User: The target is a PPOX class F420-dependent oxidoreductase from Actinomycetota.

Target sequence: MTAMSAIADEKYLQLTTFTRDGTPKQVPVWVVGMGDGTLGFTTALDTWKVKRIRHTPGVELVPSNARGVPKDGATPVEGTAEVVTGSRYEEILSRVKAKYGWQVGVVRFIAKLRRQEAVNCAVVVTLDS

Starting minibinder: MRELRDAIARLVLRVLERGHVERADVREFLRNYAEMLRHGLSRSDREKVDRFYRRFRRLARSSDANDQFEARMTFGYLNMILYKAAERKIAAAQ

Structure prediction before any mutation:
């Protein structure tokens, strides 16, 4: 609970997903705690991270800076990721908006300017032990 | 007003493509802000711009890479406020 609470309060985590042949791919994500010991984040459905999670749901998370570089001394935590849509997506989006507020607006604004409208989903990560 | 809105959009996209904010970009933002003020900007928008401009300046001076990323995000928000204000004025003129 304390370790989960600390990681859920981080502004950025590096998410590691894996290709079918096991190659790690790393990106920063905005996470929220779900209140039940899991973490959530939102993302566009049509992305490589979502595709990788669907075939290889094992992931790693580590506290990071905004560029996705792990913080000094941080140790990756393993977990299992699930892509969610519908009402579960809406709940996670609501928590993301509460935590990141105006930043969600900027991301959506930039997408509008680039004319890159996307169907969004969320990911729930259940951390290992 | 449409020209100002479009200039704001171009500024945001240039900064995104470059990956950082330059002094010339800040000067352009301030010119756009001055022009929006002349056309009337709500008290709420003015207070947000003042608050987030101070945040931007503080973050932009830092050598920390995370702070530099946050500075770019904050600069995006500043321009979003102006862009949306310009859109409201365009809509009101129709």
């Amino acid at each position: 609970m304390t370790a989960m609470s600390a990681i859920a309060d981080e502004k950025y985590l590096q998410l590691t997903t894996f290709t079918r042949d096991g190659t790690p791919k790393q990106v920063p994500v905005w996470v929220v705690g779900m209140g039940d010991g899991t973490l959530g984040f939102t993302t566009a459905l049509d992305t490589w991270k979502v595709k990788r999670i669907r075939h290889t749901p094992g992931v790693e998370l580590v506290p990071s800076n905004a560029r996705g570089v792990p913080k000094d001394g941080a140790t990756p935590v393993e977990g299992t990721a699930e892509v969610v849509t519908g009402s579960r997506y809406e709940e996670i989006l609501s928590r993301v908006k509460a935590k990141y507020g105006w930043q969600v607006g900027v991301v959506r604004f930039i997408a509008k300017l680039r004319r890159q409208e996307a169907v969004n989903c969320a990911v729930v990560v259940t951390l290992d032990s | 007003m449409r020209e100002l809105r479009d200039a704001i959009a171009r500024l945001v996209l240039r900064v995104l493509e470059r990956g950082h904010v330059e002094r010339a970009d800040v000067r352009e933002f301030l010119r756009n802000y001055a022009e929006m003020l002349r056309h009337g900007l709500s008290r709420s928008d003015r207070e947000k711009v003042d608050r987030f401009y101070r945040r931007f300046r503080r973050l932009a001076r830092s050598s920390d890479a995370n702070d530099q990323f946050e500075a770019r995000m904050t600069f995006g928000y500043l321009n979003m406020i102006l862009y949306k204000a310009a859109e409201r004025k365009i809509a009101a003129a129709q």

Model: All structures and binding changes here are computational predictions, not measurements.

User: What happens to binding in the mutant with Leu16→Ile and Arg55→His?

Model: It likely goes up, making this mutant the template for further swaps. On binder helix 1, residue 16 shifts from target Arg114 to Ile110, plausibly a better partner for a nonpolar side chain. On helix 3, His55 loses arginine's faint contact with target Trp102. Binder Asn66 now meets target Tyr12, while binder Glu70 loses its hydrogen bond to that tyrosine and binder Glu87 its salt bridge to target Lys112. Neither swap can be credited alone.

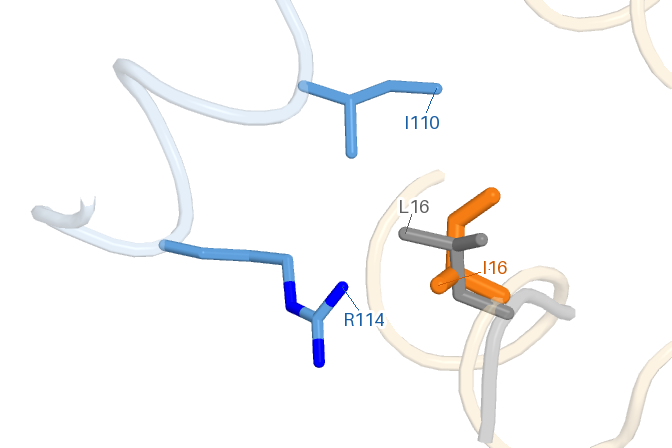
Leu16→Ile near target Ile110 and Arg114, with the old side chain gray, the new one orange and target residues blue. In every panel, a dashed line is a polar contact in that particular model; the text counts only contacts that most of the models share.

User: Would Tyr77→Phe with Tyr83→Leu be a gain or a loss for binding?

Model: A large predicted loss. In the template, these helix 4 tyrosines lie against the target, Tyr77 on Trp102 and Val106, and Tyr83 on Phe109 and Leu113. The swaps remove a hydroxyl from one and the aromatic ring from the other. The mutant cannot be placed reliably, so the cause is unclear.

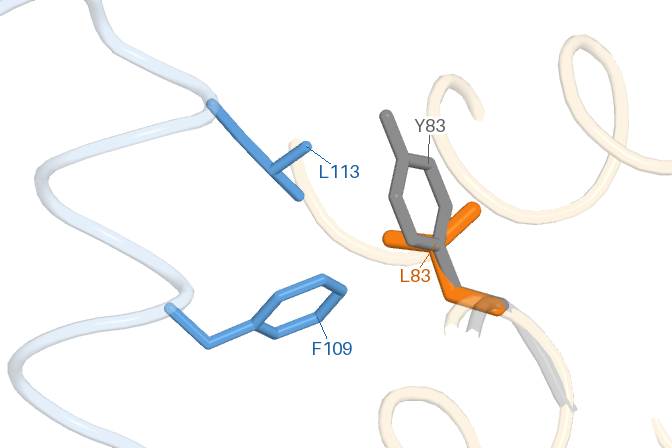
Tyr83→Leu, overlaid on the template's pose, beside target Phe109 and Leu113.

User: How do Ala9→Phe, Thr74→Val and Met80→Ile alter the interaction?

Model: It is predicted to be greatly diminished. In the template, Ala9 sits against target Leu113, Thr74 grazes target Trp102, and Met80 rests on target Phe109. No dependable arrangement emerges for the mutant. A large ring at 9 could crowd the interface, or branched isoleucine could fit less well than flexible methionine.

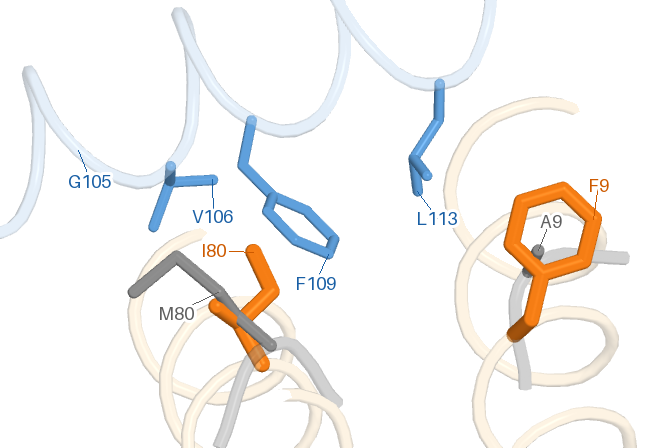
Met80→Ile and Ala9→Phe with target Gly105, Val106, Phe109 and Leu113.

User: Should I prioritize Leu13→Ile with Ile16→Ala when choosing binders to make?

Model: Yes, predicted binding rises, and this becomes the template. Ile13 keeps leucine's contacts with target Leu113 and Arg114, while Ala16 draws back from target Ile110, only brushing it and Arg114. Binder Met73 also reaches target Val107. Less bulk on helix 1 may let the binder settle more comfortably.

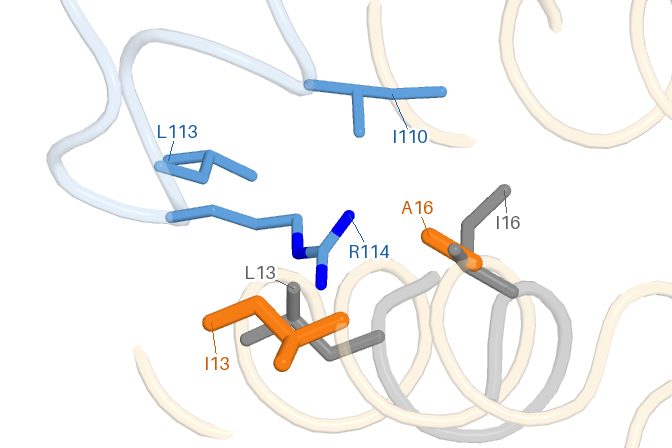
Leu13→Ile and Ile16→Ala with target Ile110, Leu113 and Arg114.

User: What happens to binding with Phe52→Tyr, Thr74→Trp and Met80→Tyr?

Model: It likely goes down. Trp74 engages target Trp102 more fully than threonine does, but residue 52, on binder helix 3, lets go of that same ring. Tyr80 keeps methionine's contact with target Phe109, and the template's salt bridge from Glu70 to target Lys11 disappears. The added aromatic surface apparently cannot offset the losses.

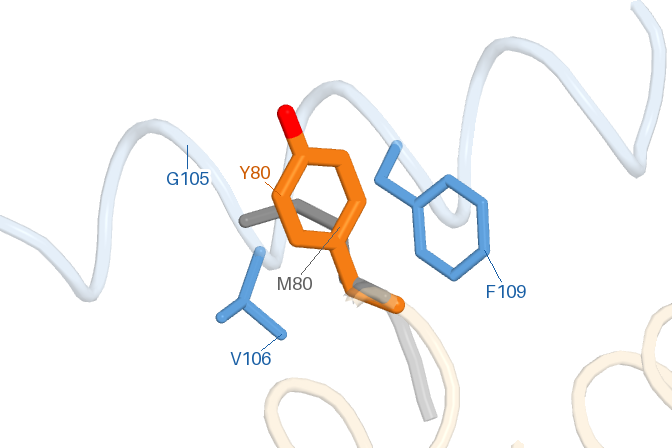
Met80→Tyr with target Gly105, Val106 and Phe109.

User: Would Glu17→Ala, Phe69→Leu and Tyr77→Arg be a gain or a loss?

Model: A heavy loss is expected, with no trustworthy bound structure. The template's Glu17 only skims target Arg114, but its Phe69 nestles against target Tyr12, Trp30 and Ala66, and its Tyr77 covers target Trp102 and Val106. Removing both rings and bringing a charge to a nonpolar patch may undermine helix 4's fit.

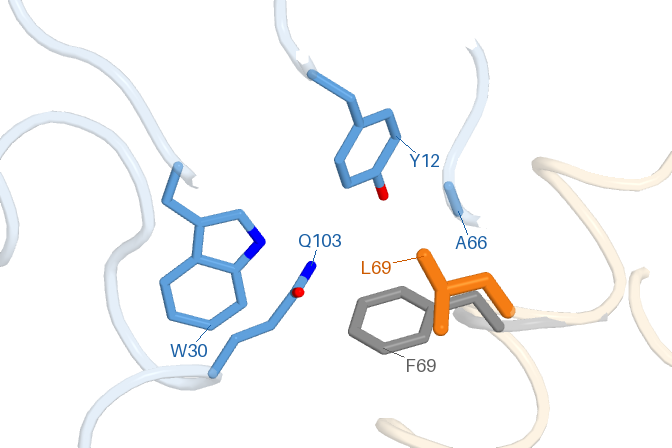
Phe69→Leu, overlaid on the template's pose, with target Tyr12, Trp30 and Ala66.

User: State how Ile13→Gln with Asn79→Lys alters the interaction.

Model: The modelled interaction is sharply diminished. In the template, Ile13 leans on target Leu113 and Arg114, whereas Asn79 hardly reaches target Phe109. Polar glutamine may suit the leucine poorly, and lysine adds charge near a greasy surface, but the mutant's placement is too uncertain to tell.

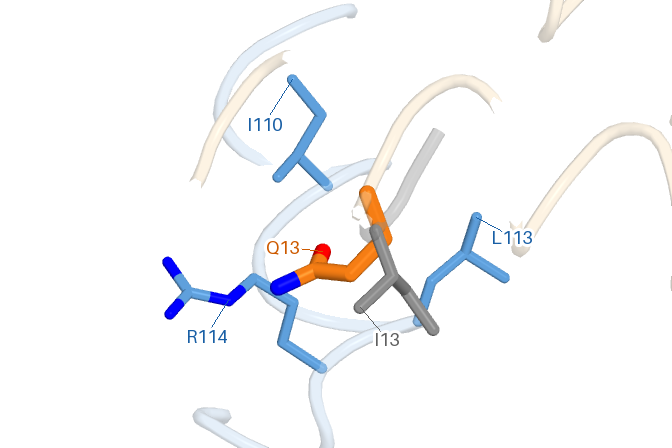
Ile13→Gln, overlaid on the template's pose, with target Ile110, Leu113 and Arg114.

User: Should I prioritize Ala65→Asn with Glu70→Asn?

Model: No, predicted binding falls steeply. Binder Ala65 touches the target's loop residues Asn65 and Arg67, and its replacement keeps only Arg67. Binder Glu70 pairs with target Lys11, while the shorter, neutral Asn70 merely grazes target Lys11, Tyr12 and Gln103. The lost salt bridge is a plausible cause, though either swap could contribute.

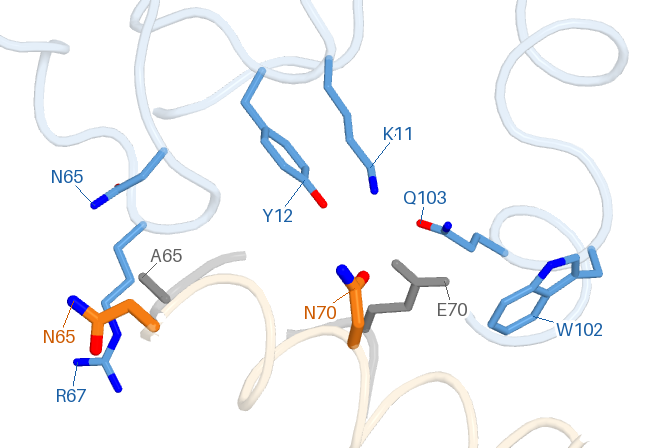
Ala65→Asn and Glu70→Asn with target Lys11, Tyr12, Asn65 and Arg67.

User: What happens to binding with Glu17→Ala and Met73→Ile?

Model: It likely drops. Residue 17 makes little contact with target Arg114 either way. Binder Met73 spans target Trp102, Gln103, Val106 and Val107, and isoleucine misses Val107, perhaps because it is shorter. Binder Val12 and Met80 pick up target Ile110 and Val106 respectively, but binder Ile13 loses target Arg114, and binder Asn66 loses target Asn65.

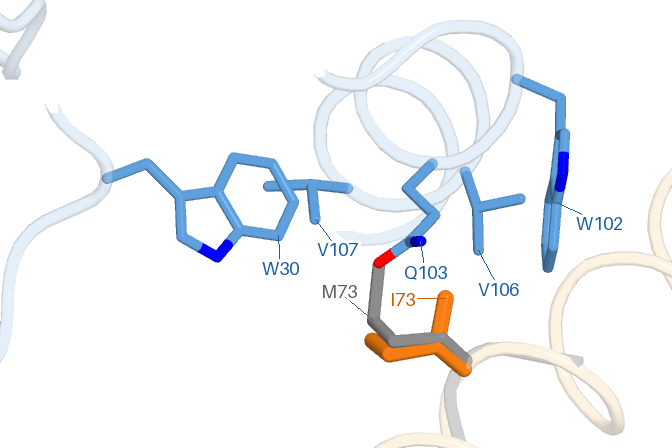
Met73→Ile with target Trp102, Gln103, Val106 and Val107.

User: Would Gly76→Tyr, Tyr77→Glu and Lys84→Phe be a gain or a loss?

Model: A predicted gain, and all three helix 4 swaps join the template. Where glycine offers almost nothing, Tyr76 covers target Val106 and Ile110. Phe84 meets target Phe109, whereas lysine has no lasting partner. Glu77 still lies against target Trp102 and Val106. Binder Met80 adds target Gly105, though binder Ile13 and Met73 release target Arg114 and Val107. The new rings may bury more nonpolar surface, but no swap's share is isolated.

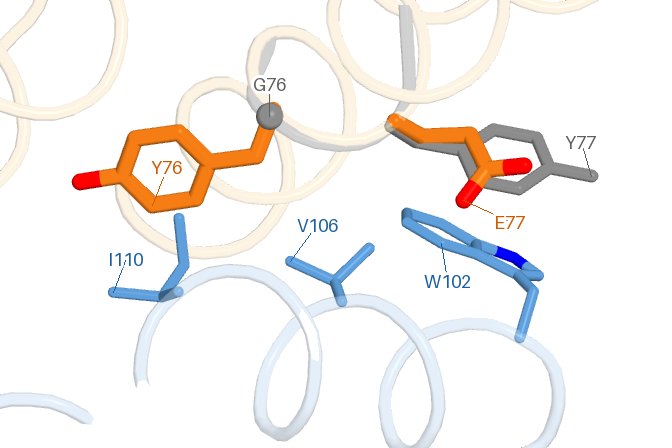
Tyr77→Glu and Gly76→Tyr with target Trp102, Val106 and Ile110.

User: How do Glu70→Lys and Glu77→Arg alter the interaction?

Model: It is expected to be much weaker. Lys70 puts a positive charge beside target Lys11, probably turning a salt bridge into repulsion. Arg77 keeps target Trp102 but loses Val106. Binder Phe52 also leaves target Trp102, and binder Phe69 and Met73 leave target Trp30.

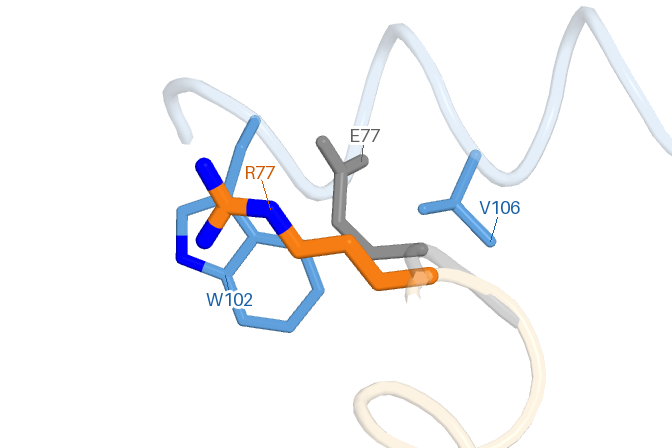
Glu77→Arg with target Trp102 and Val106.

User: Should I prioritize Ala16→Leu with Glu77→Tyr?

Model: No, computed binding falls. Both swaps restore starting residues. Leu16 presses on target Ile110 and Arg114, which alanine only brushes, and Tyr77 keeps glutamate's partners. Binder Tyr83 and Phe84 gain target Lys112, but binder Phe69 loses target Trp30. Extra bulk may tighten one end of the interface at the other's expense.

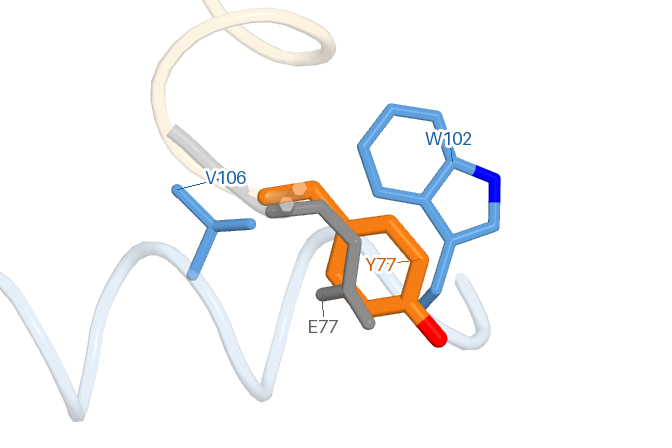
Glu77→Tyr with target Trp102 and Val106.

User: What happens to binding with Val12→Tyr and Glu77→Tyr?

Model: It likely goes down. Binder Tyr12 retains valine's contacts with target Phe109 and Leu113, adds Ile110 and hydrogen-bonds to the backbone of Val106. Residue 77 keeps its partners. Helix 1 gains further contact with target Ile110 and Arg114, while binder Tyr76 and Met80 lose target Ile110 and Gly105 respectively. These contacts do not clearly explain the decline.

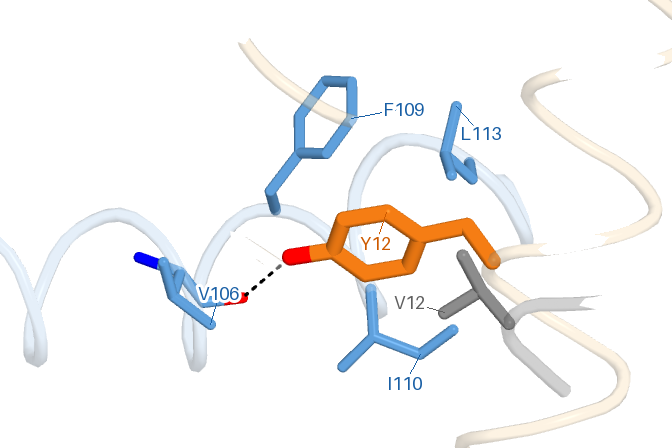
Val12→Tyr with target Val106, Phe109, Ile110 and Leu113.

User: Would Ala9→Ser with Tyr83→Asp be a gain or a loss?

Model: A large predicted loss. Both template residues touch target Leu113, and Tyr83 also meets target Phe109. The mutant has no credible bound position, but burying a hydroxyl and a carboxylate against those hydrophobic side chains would probably be costly.

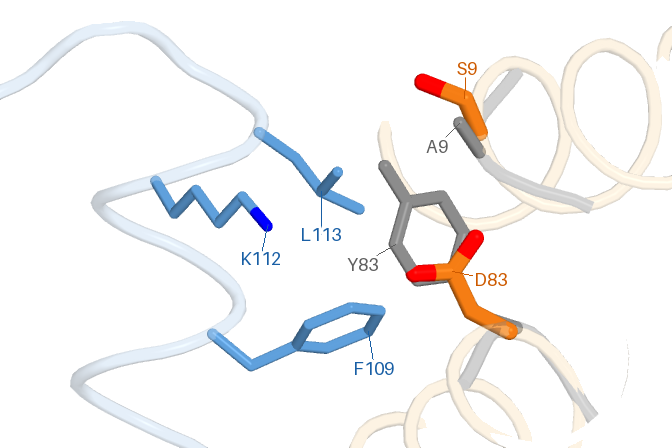
Tyr83→Asp and Ala9→Ser, overlaid on the template's pose, with target Phe109, Lys112 and Leu113.

User: State how Phe52→Leu, Tyr76→Leu and Met80→Asn alter the interaction.

Model: It is predicted to be diminished. Leu52 no longer holds target Trp102, Leu76 keeps target Val106 but not Ile110, and Asn80 keeps target Phe109 but not Gly105. Helix 1 gains contacts, including a salt bridge from binder Glu17 to target Arg114, yet these seem not to compensate for the smaller side chains.

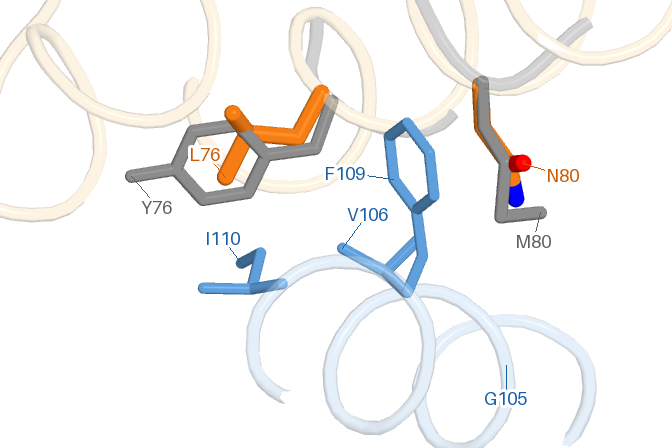
Tyr76→Leu and Met80→Asn with target Gly105, Val106, Phe109 and Ile110.

User: Should I prioritize Glu17→Trp, Asn66→Trp and Met73→Ala?

Model: No, expected binding falls sharply. The template's Glu17 is peripheral, but its Asn66 touches target Tyr12 and hydrogen-bonds to the backbone of target Ala66. Its Met73 bridges target Trp30, Trp102, Gln103 and Val106. Trp66 might crowd the target's loops and Ala73 leave a hollow, though no reliable complex is available to confirm this.

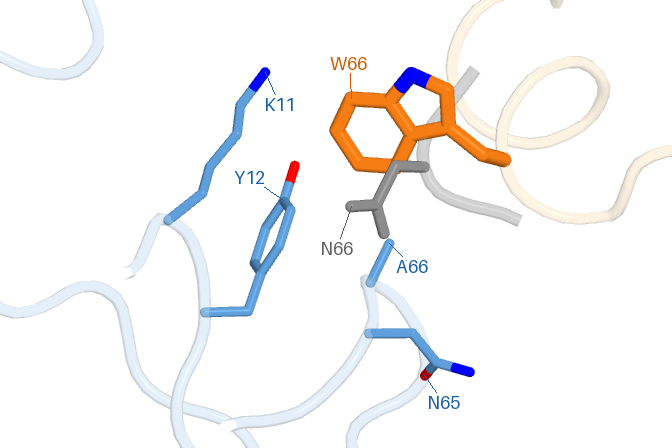
Asn66→Trp with target Lys11, Tyr12, Asn65 and Ala66.

User: Which design comes out best, and what does this target want?

Model: The best carries Leu13→Ile, Leu16→Ala, Arg55→His, Gly76→Tyr, Tyr77→Glu and Lys84→Phe. It is predicted to bind far better than the start, through a confidently modelled interface.

Its sequence: MRELRDAIARLVIRVAERGHVERADVREFLRNYAEMLRHGLSRSDREKVDRFYRHFRRLARSSDANDQFEARMTFYELNMILYFAAERKIAAAQ

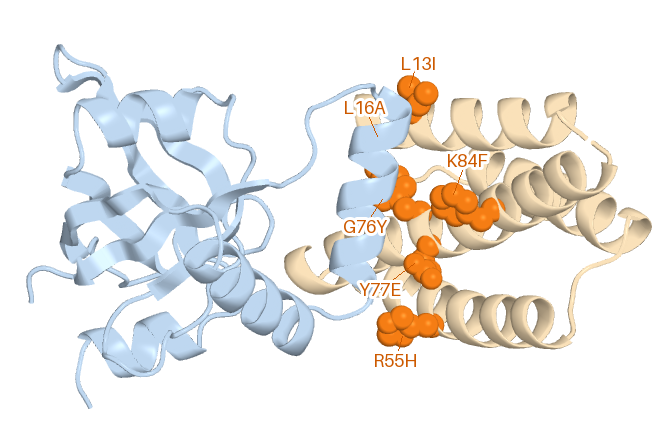
The final complex, with the target pale blue, the binder pale orange and side chains that differ from the start as orange spheres.

Because every mutant combines swaps, preferences at single positions are inferences. The predictions favor broad hydrophobic coverage of the target's helical surface from Trp102 to Leu113. Binder helix 4 supplies most of it, with flexible methionines at 73 and 80 and aromatic rings at 76, 83 and 84. Binder Phe52 and Glu77 sit against target Trp102, and helix 1 contributes compact nonpolar residues at 9, 12 and 13, with a small one at 16. Against the target's loops, the favored binder has a small residue at 65, hydrogen-bonding Asn66, aromatic Phe69 and an acid at 70 facing target Lys11.

The predictions disfavor positive charge at binder positions 70 and 77, polar replacements at 9, 13 and 83, shorter side chains at 69, 73, 76 and 80, and extra bulk at 9, 12 and 16, even where that bulk adds contacts.